The target is a lipocalin family protein from Nonlabens sp.

Target sequence: MKKFIILFLAITATVFTTSCSDDDEVAPASIQGNWKLTAESEGGVALSLDDCELEQTVSFAAATGSLVILDDDTPPCTYEPLAFTYTLSGTNIEFNVTGIFSFTAQGVIEELTATSLRFRIISDSTDGPIEPGDIIVQTYARQ

Starting binder: SREFYARILRRLQRLLRFARSGGSALRILLLYRRIRRLLREDPGFRRFRRQLFRFFRALIAYNRSGSDDDYREMMDAIESLVDDFIAFIRAQ

Here is the predicted structure of the unmutated complex.
Amino acid sequence: MKKFIILFLAITATVFTTSCSDDDEVAPASIQGNWKLTAESEGGVALSLDDCELEQTVSFAAATGSLVILDDDTPPCTYEPLAFTYTLSGTNIEFNVTGIFSFTAQGVIEELTATSLRFRIISDSTDGPIEPGDIIVQTYARQ
Amino acid sequence: SREFYARILRRLQRLLRFARSGGSALRILLLYRRIRRLLREDPGFRRFRRQLFRFFRALIAYNRSGSDDDYREMMDAIESLVDDFIAFIRAQ
């Protein structure tokens, strides 16, 4: 009987310790919203982006989105929008692009926070894995 | 420099091969963006950037229509760009 009372108090102390350290129960950051390009690499080499490239955006809704592609050879900058659908499973993202182009691309989310999104494009459904020297990583800031 | 021109030419030839073979539109778009960036490094390449834009707009038109005329315009644009860039390199 007395050993059970001591064990119960020890369990209570464990519960208090657990409560003091549960600050990590923050909902995962959502990919949804509007994002502006801040950095890009090709084959692991950082690219020097011009002013028009730095205005490129991507937006995500629940299952759809829009990517803009720079579409000019002279100022002012113009962009061609690409509609897409996507699925997100853990860090794996798949884009199904429609409209003026049609393709399915596979990517990996490397970072997703309230303010930052970075993803790597690793393959497409037509031609398979992208060669290491051609792999694109894009980093975006939430708008 | 010779290395810089060779980098551009290799990517142009890859872009031509993807356009000809009906390869992934993703690969075409990635090559287009990279070639555009390389051609902007030299103001003297404005004519090549204009030809690249002609190819991109023709690619968009072909993707919408699927017509033989739009396919020919797309292919004429990229083939002409490759040939003109080779001629430029040879003149250096």

All structures and binding outcomes here are computed predictions, and none has been measured.

Does Leu26Tyr + Arg49Leu + Ile60Lys leave the binder's predicted affinity intact? No, it actually increases. On the binder's second helix, Leu26 lies against target Phe103 and Asp124, whereas the larger Tyr26 reaches Phe103, Ile121 and Ile130, a greasy patch suited to a ring. On the third helix, Lys60 keeps isoleucine's contact with target Ile100 and Phe101 and adds a salt bridge to Asp71. Position 49 contributes little either way. The credit cannot be divided, and all three swaps enter the reference, the best design so far.

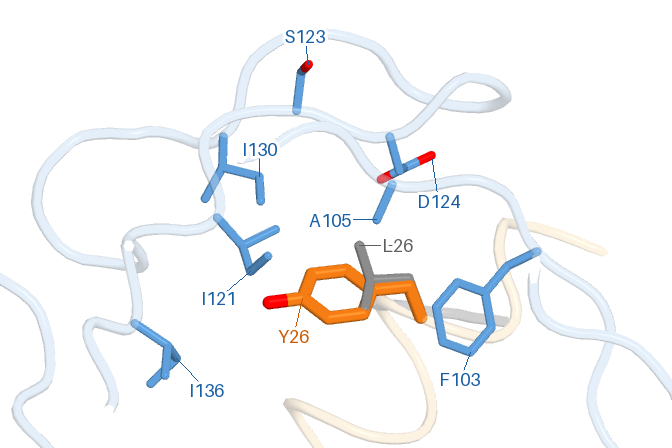
Leu26Tyr near target Phe103, Ile121 and Ile130, with the old side chain gray, the new one orange and target residues blue. These views use one predicted model apiece and draw its polar contacts as dashes; the text counts only contacts that most of the models share.

After Arg40Tyr + Phe53His, is the binder expected to attach better? No, far less well. Arg40, on the second helix, bridges target Asp50 and Asp73, which neutral tyrosine only grazes. His53, on the third, touches target Asp72 as phenylalanine does, so the lost charge is the likelier cause.

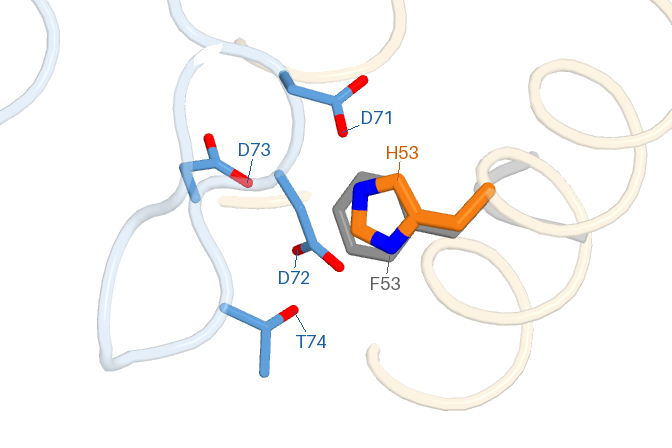
Phe53His beside target Asp71, Asp72 and Asp73.

Weaker or stronger in the prediction: the binder with Ser24Val + Arg27Gln + Phe53Gln? Much weaker. The binder's loop residue Ser24 hydrogen-bonds to target Asp124 and Asp127, while Arg27 bridges Asp124 and bonds to the backbone of Gly128 and Pro129. Valine and glutamine merely rest against target Thr126, and the binder shifts. A new bond from Gln53 to target Asp73 apparently cannot compensate.

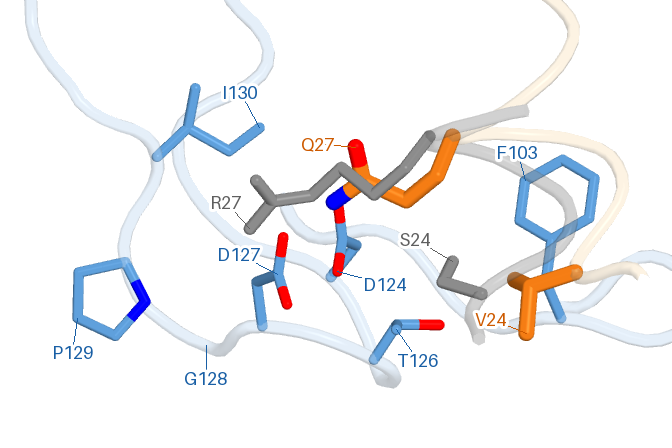
Arg27Gln and Ser24Val near target Asp124, Thr126 and Asp127.

How does Arg27Lys + Phe53Ile change predicted affinity? It probably lowers it sharply. Lys27 bridges target Asp124 and Asp127 but loses arginine's backbone bonds and its contact with Ile130, while Ile53 still touches target Asp72. Charge alone seems insufficient at 27, where arginine's broad tip can donate several hydrogen bonds at once.

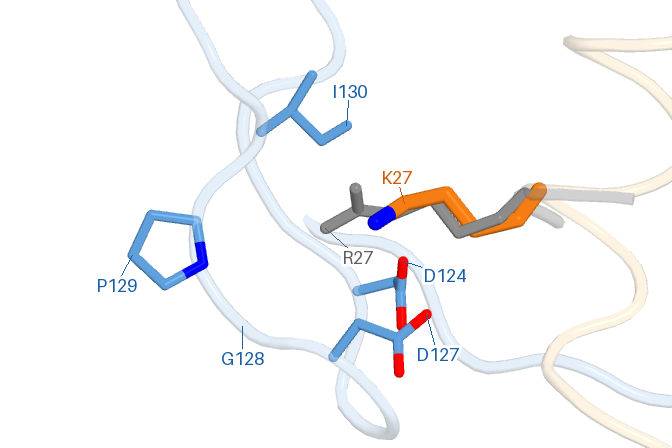
Arg27Lys near target Asp124, Gly128 and Pro129.

Does modelled affinity survive Arg40Met + Leu59Ala? No, it drops steeply. Met40 gives up the bridges to target Asp50 and Asp73, and Ala59, on the third helix, falls short of target Phe101, which leucine touches. Either loss could matter.

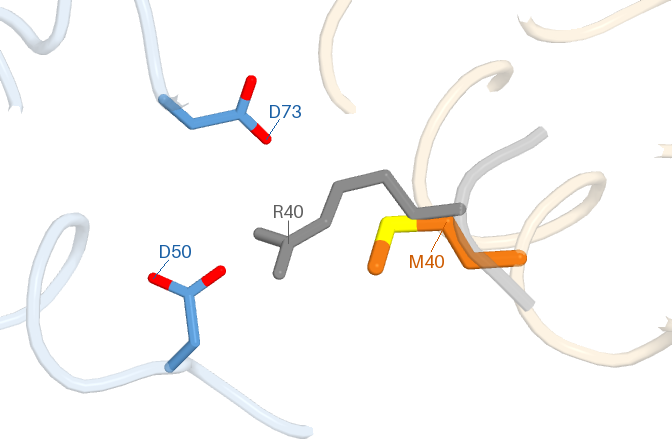
Arg40Met beside target Asp50 and Asp73.

Is the binder predicted to attach better with Ser24Tyr + Arg37Lys + Arg40Gln? No, much less well. Bulky Tyr24 loses serine's hydrogen bonds, and Gln40 replaces its salt bridges with a neutral bond to target Asp73. On the second helix, Lys37 keeps arginine's bridge to target Glu53 and bonds to Ser48, but releases Glu40. The polar network thins in several places, obscuring which matters most.

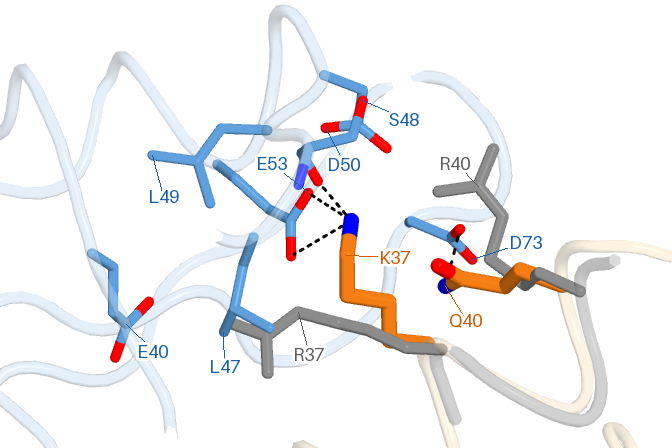
Arg37Lys and Arg40Gln near target Glu40, Asp50, Glu53 and Asp73.

Is the binder with Phe18Thr + Lys60Ala + Arg64Glu computed to be weaker or stronger? Far weaker, with no reliable placement on the target. In the reference, Phe18 only brushes target Asp127, but Lys60 bridges Asp71 and joins Arg64 against Ile100. Removing both positive charges and adding a negative one plausibly suits this acidic surface poorly.

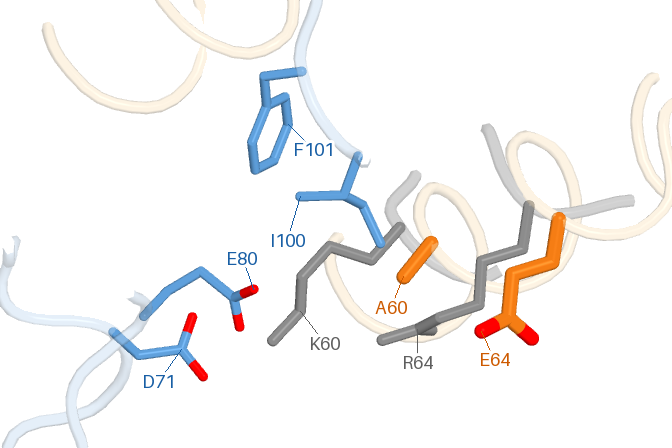
Lys60Ala and Arg64Glu, laid onto the reference's pose, near target Asp71, Glu80 and Ile100.

What does Arg14His + Lys60Arg do to expected affinity? It probably lowers it. On the first helix, the shorter, mostly neutral His14 loses the bridge to target Asp134. Arg60 still bridges target Asp71 but leaves Phe101, and the binder's Arg11 releases target Glu42. Either swap may be responsible.

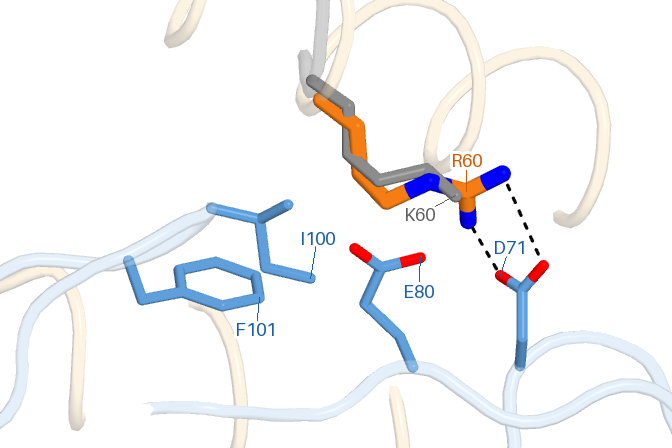
Lys60Arg near target Asp71, Ile100 and Phe101.

Does Arg37Ile + Phe53Asn leave predicted affinity unchanged? No, it rises. Ile37 trades bridges to target Glu40 and Glu53 for packing against Leu47 and Glu53, and the binder's Arg40 turns from target Asp73 to Glu53 and Ser48, keeping Asp50. Asn53 only skims the target's Asp72 to Thr74. Isoleucine may suit the nearby leucine while freeing an acid for Arg40. Both swaps join the reference.

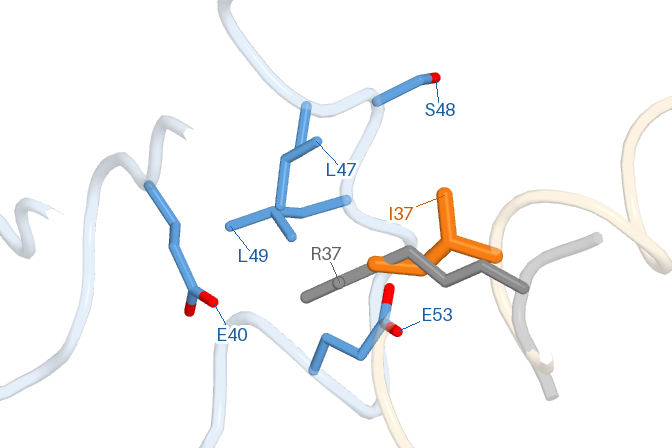
Arg37Ile near target Glu40, Leu47 and Glu53.

After Tyr26Val + Arg36Phe, does the modelled binder attach better? No, far less well, and no dependable pose emerges. Valine is probably too small for tyrosine's patch of target Phe103, Ile121 and Ile130. Phenylalanine cannot replace the bridge from Arg36, on the second helix, to target Glu53.

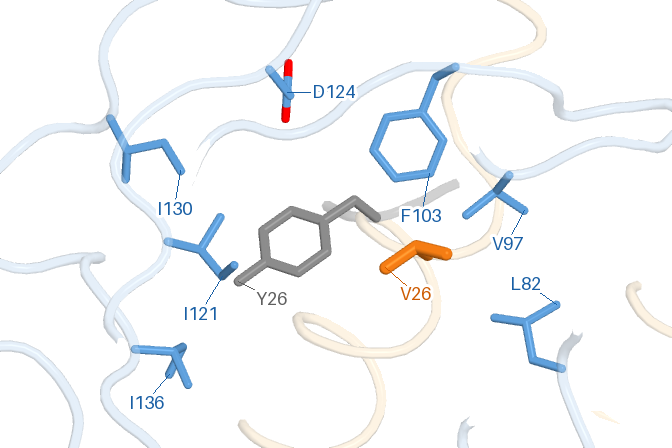
Tyr26Val near target Phe103, Ile121 and Ile130.

Weaker or stronger, as predicted: the binder with Ala25Pro + Asn63Tyr? Neither. At the start of the second helix, where proline is often tolerated, Pro25 adds target Phe103 to alanine's contact with Phe101. Tyr63, on the third, gains target Phe101 but loses asparagine's bond to the Ile100 backbone, and the binder's Leu59 leaves Phe101. Gains and losses may cancel, and the reference stands.

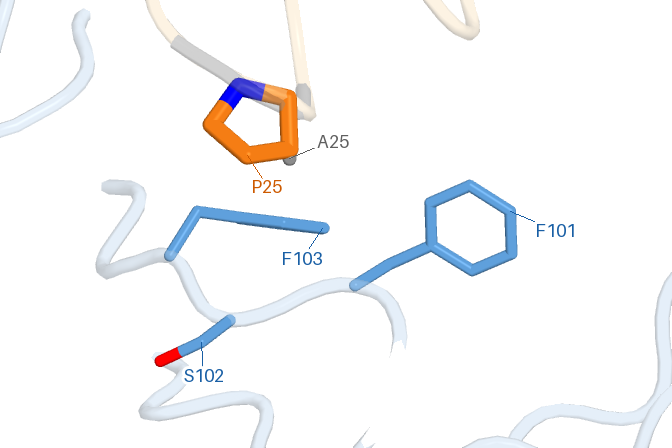
Ala25Pro beside target Phe101 and Phe103.

How does Arg36Ser + Asn63Tyr + Arg64Ala change computed affinity? It probably lowers it greatly, leaving the pose uncertain. Tyr63 is tolerated in the previous design, so suspicion falls on the shortened arginines. In the reference, Arg36 bridges target Glu53 and lies against Leu70 and Asp73, while Arg64 touches Ile100.

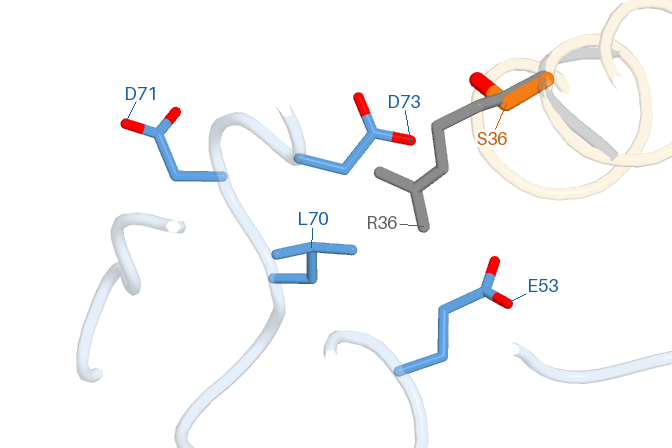
Arg36Ser, laid onto the reference's pose, near target Glu53, Leu70 and Asp73.

Is expected affinity intact after Ser24Asn + Tyr26Ile + Lys60Arg? No, it falls heavily. With no trustworthy pose, the new contacts are unknown. The swaps put at risk serine's bond to target Asp124, tyrosine's reach to Ile121 and Ile130, and lysine's contact with Phe101.

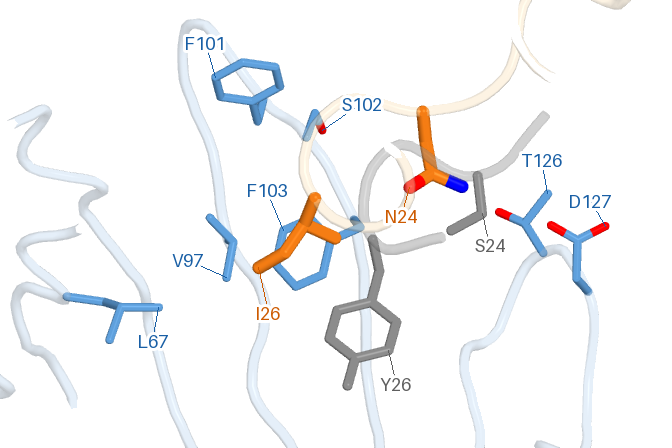
Ser24Asn and Tyr26Ile, laid onto the reference's pose, near target Phe103, Thr126 and Asp127.

Should the binder attach better with Tyr26Phe + Leu30Lys + Arg34Leu, according to the prediction? No, about as before, so the reference stays. Along the second helix, Phe26 keeps tyrosine's partners, suggesting that the ring matters more than the hydroxyl. Leu34 still lies against target Glu42 and Leu47 but loses the Glu42 salt bridge. Lys30 picks that bridge up while keeping leucine's contact with target Ile136, perhaps evening the exchange.

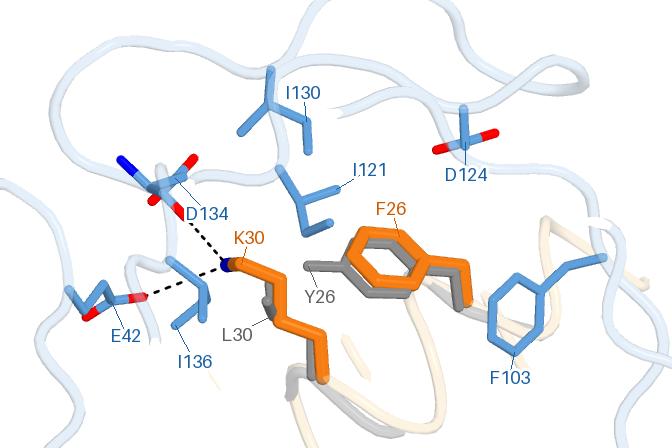
Tyr26Phe and Leu30Lys near target Glu42, Phe103 and Ile136.

Is predicted binding weaker or stronger with Arg33Lys + Arg34Ala + Arg36Trp? Much weaker, and the binder finds no convincing position. These second-helix arginines bridge target Glu40, Glu42 and Glu53, respectively. Only Lys33 stays charged, and this time no new lysine covers for the loss at 34, so the acids probably go short of partners.

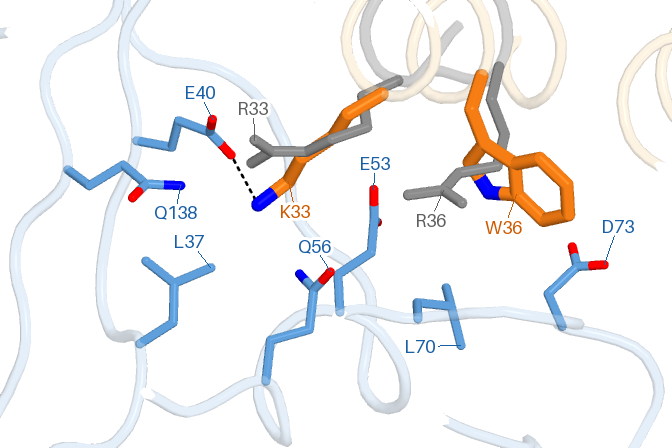
Arg36Trp and Arg33Lys near target Glu40, Glu53 and Leu70.

How does modelled affinity respond to Arg11His + Arg14Trp + Arg27His? It probably falls a long way. The first helix loses its bridges to target Glu42 and Asp134. His27 hydrogen-bonds to target Asp124 and Asp127, but lacks arginine's salt bridge and backbone bonds. These rings seem poor substitutes for long, charged side chains.

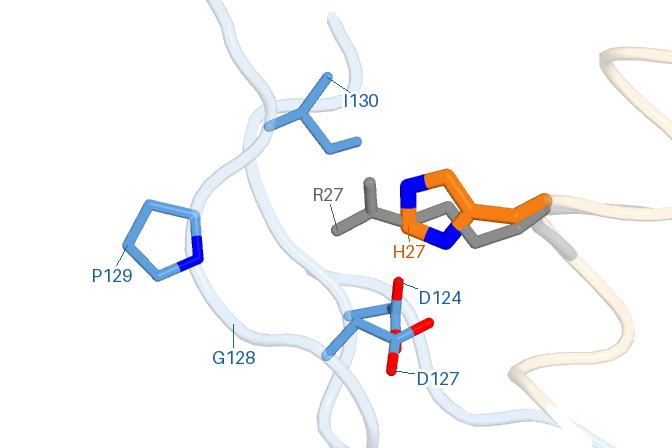
Arg27His near target Asp124, Asp127 and Gly128.

Does Ala25Thr + Arg27Glu + Arg57Lys preserve predicted affinity? No, it drops sharply. Glu27 puts a negative charge beside target Asp124 and Asp127, and repulsion probably explains why the binder shifts and its Ser24 loses hold. Thr25 meets target Leu82 instead of Phe101, while position 57, on the third helix, loses only a faint contact.

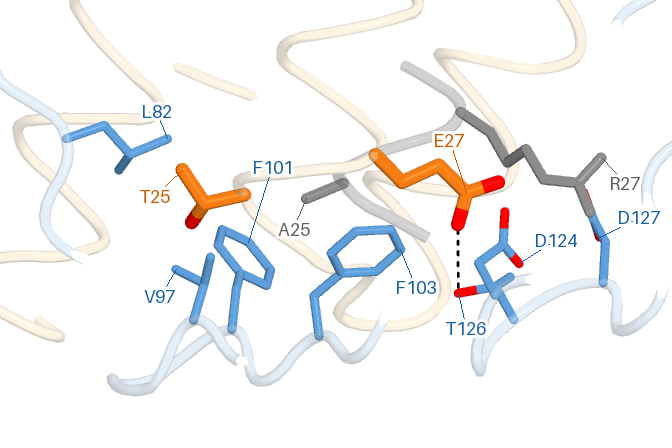
Arg27Glu and Ala25Thr near target Leu82, Asp124 and Asp127.

After Arg7Glu + Arg14Lys + Tyr32Arg, is the binder expected to attach better? Yes, it is. On the second helix, Tyr32 bonds to the backbone of target Asp71, whereas Arg32 bridges that acid's side chain and bonds to the Leu70 backbone. Lys14 keeps the bridge to target Asp134, and position 7 makes no lasting contact either way. The added salt bridge is a plausible cause, though untested alone. All three swaps are kept.

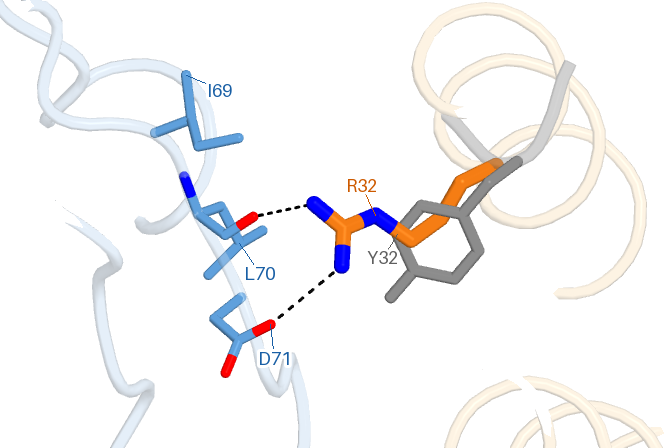
Tyr32Arg beside target Ile69, Leu70 and Asp71.

This last design is the best overall, with a confidently modelled interface and far better predicted binding than the start. It carries Arg7Glu + Arg14Lys + Leu26Tyr + Tyr32Arg + Arg37Ile + Arg49Leu + Phe53Asn + Ile60Lys.

Final binder: SREFYAEILRRLQKLLRFARSGGSAYRILLLRRRIRILLREDPGFRRFLRQLNRFFRALKAYNRSGSDDDYREMMDAIESLVDDFIAFIRAQ

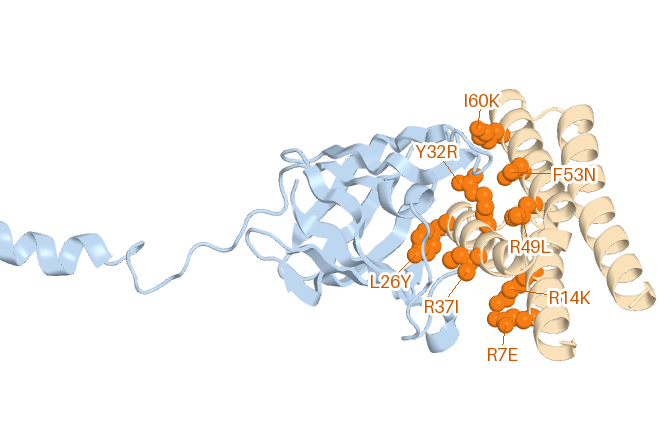
The whole final complex, with the target pale blue, the binder pale orange and side chains that differ from the start as orange spheres.

The predictions favor a binder that meets this target's acids with long, positive side chains and covers the greasy patches between them. The second helix carries most of the interface, with Arg27 at target Asp124 and the neighboring backbone, Arg32 at Asp71, Arg33 at Glu40, Arg36 at Asp73, and Arg40 at Asp50 and Glu53. The flanking helices add a positive residue at 14 for target Asp134 and Lys60 for Asp71 and Glu80, while small Ser24 bonds to Asp124 and Asp127.

For packing, the predictions favor an aromatic ring at binder position 26 against target Phe103, Ile121 and Ile130, Leu29 and Leu59 against Phe101, and Ile37 against Leu47. Binder positions 25, 30, 34 and 63 tolerate some combined changes. Since swaps always come in groups, individual lessons remain inferences, but the pattern argues against replacing Ser24 or Arg27, removing the charge at 36, 40 or 60, losing the ring at 26, or pointing an acid at the target's own.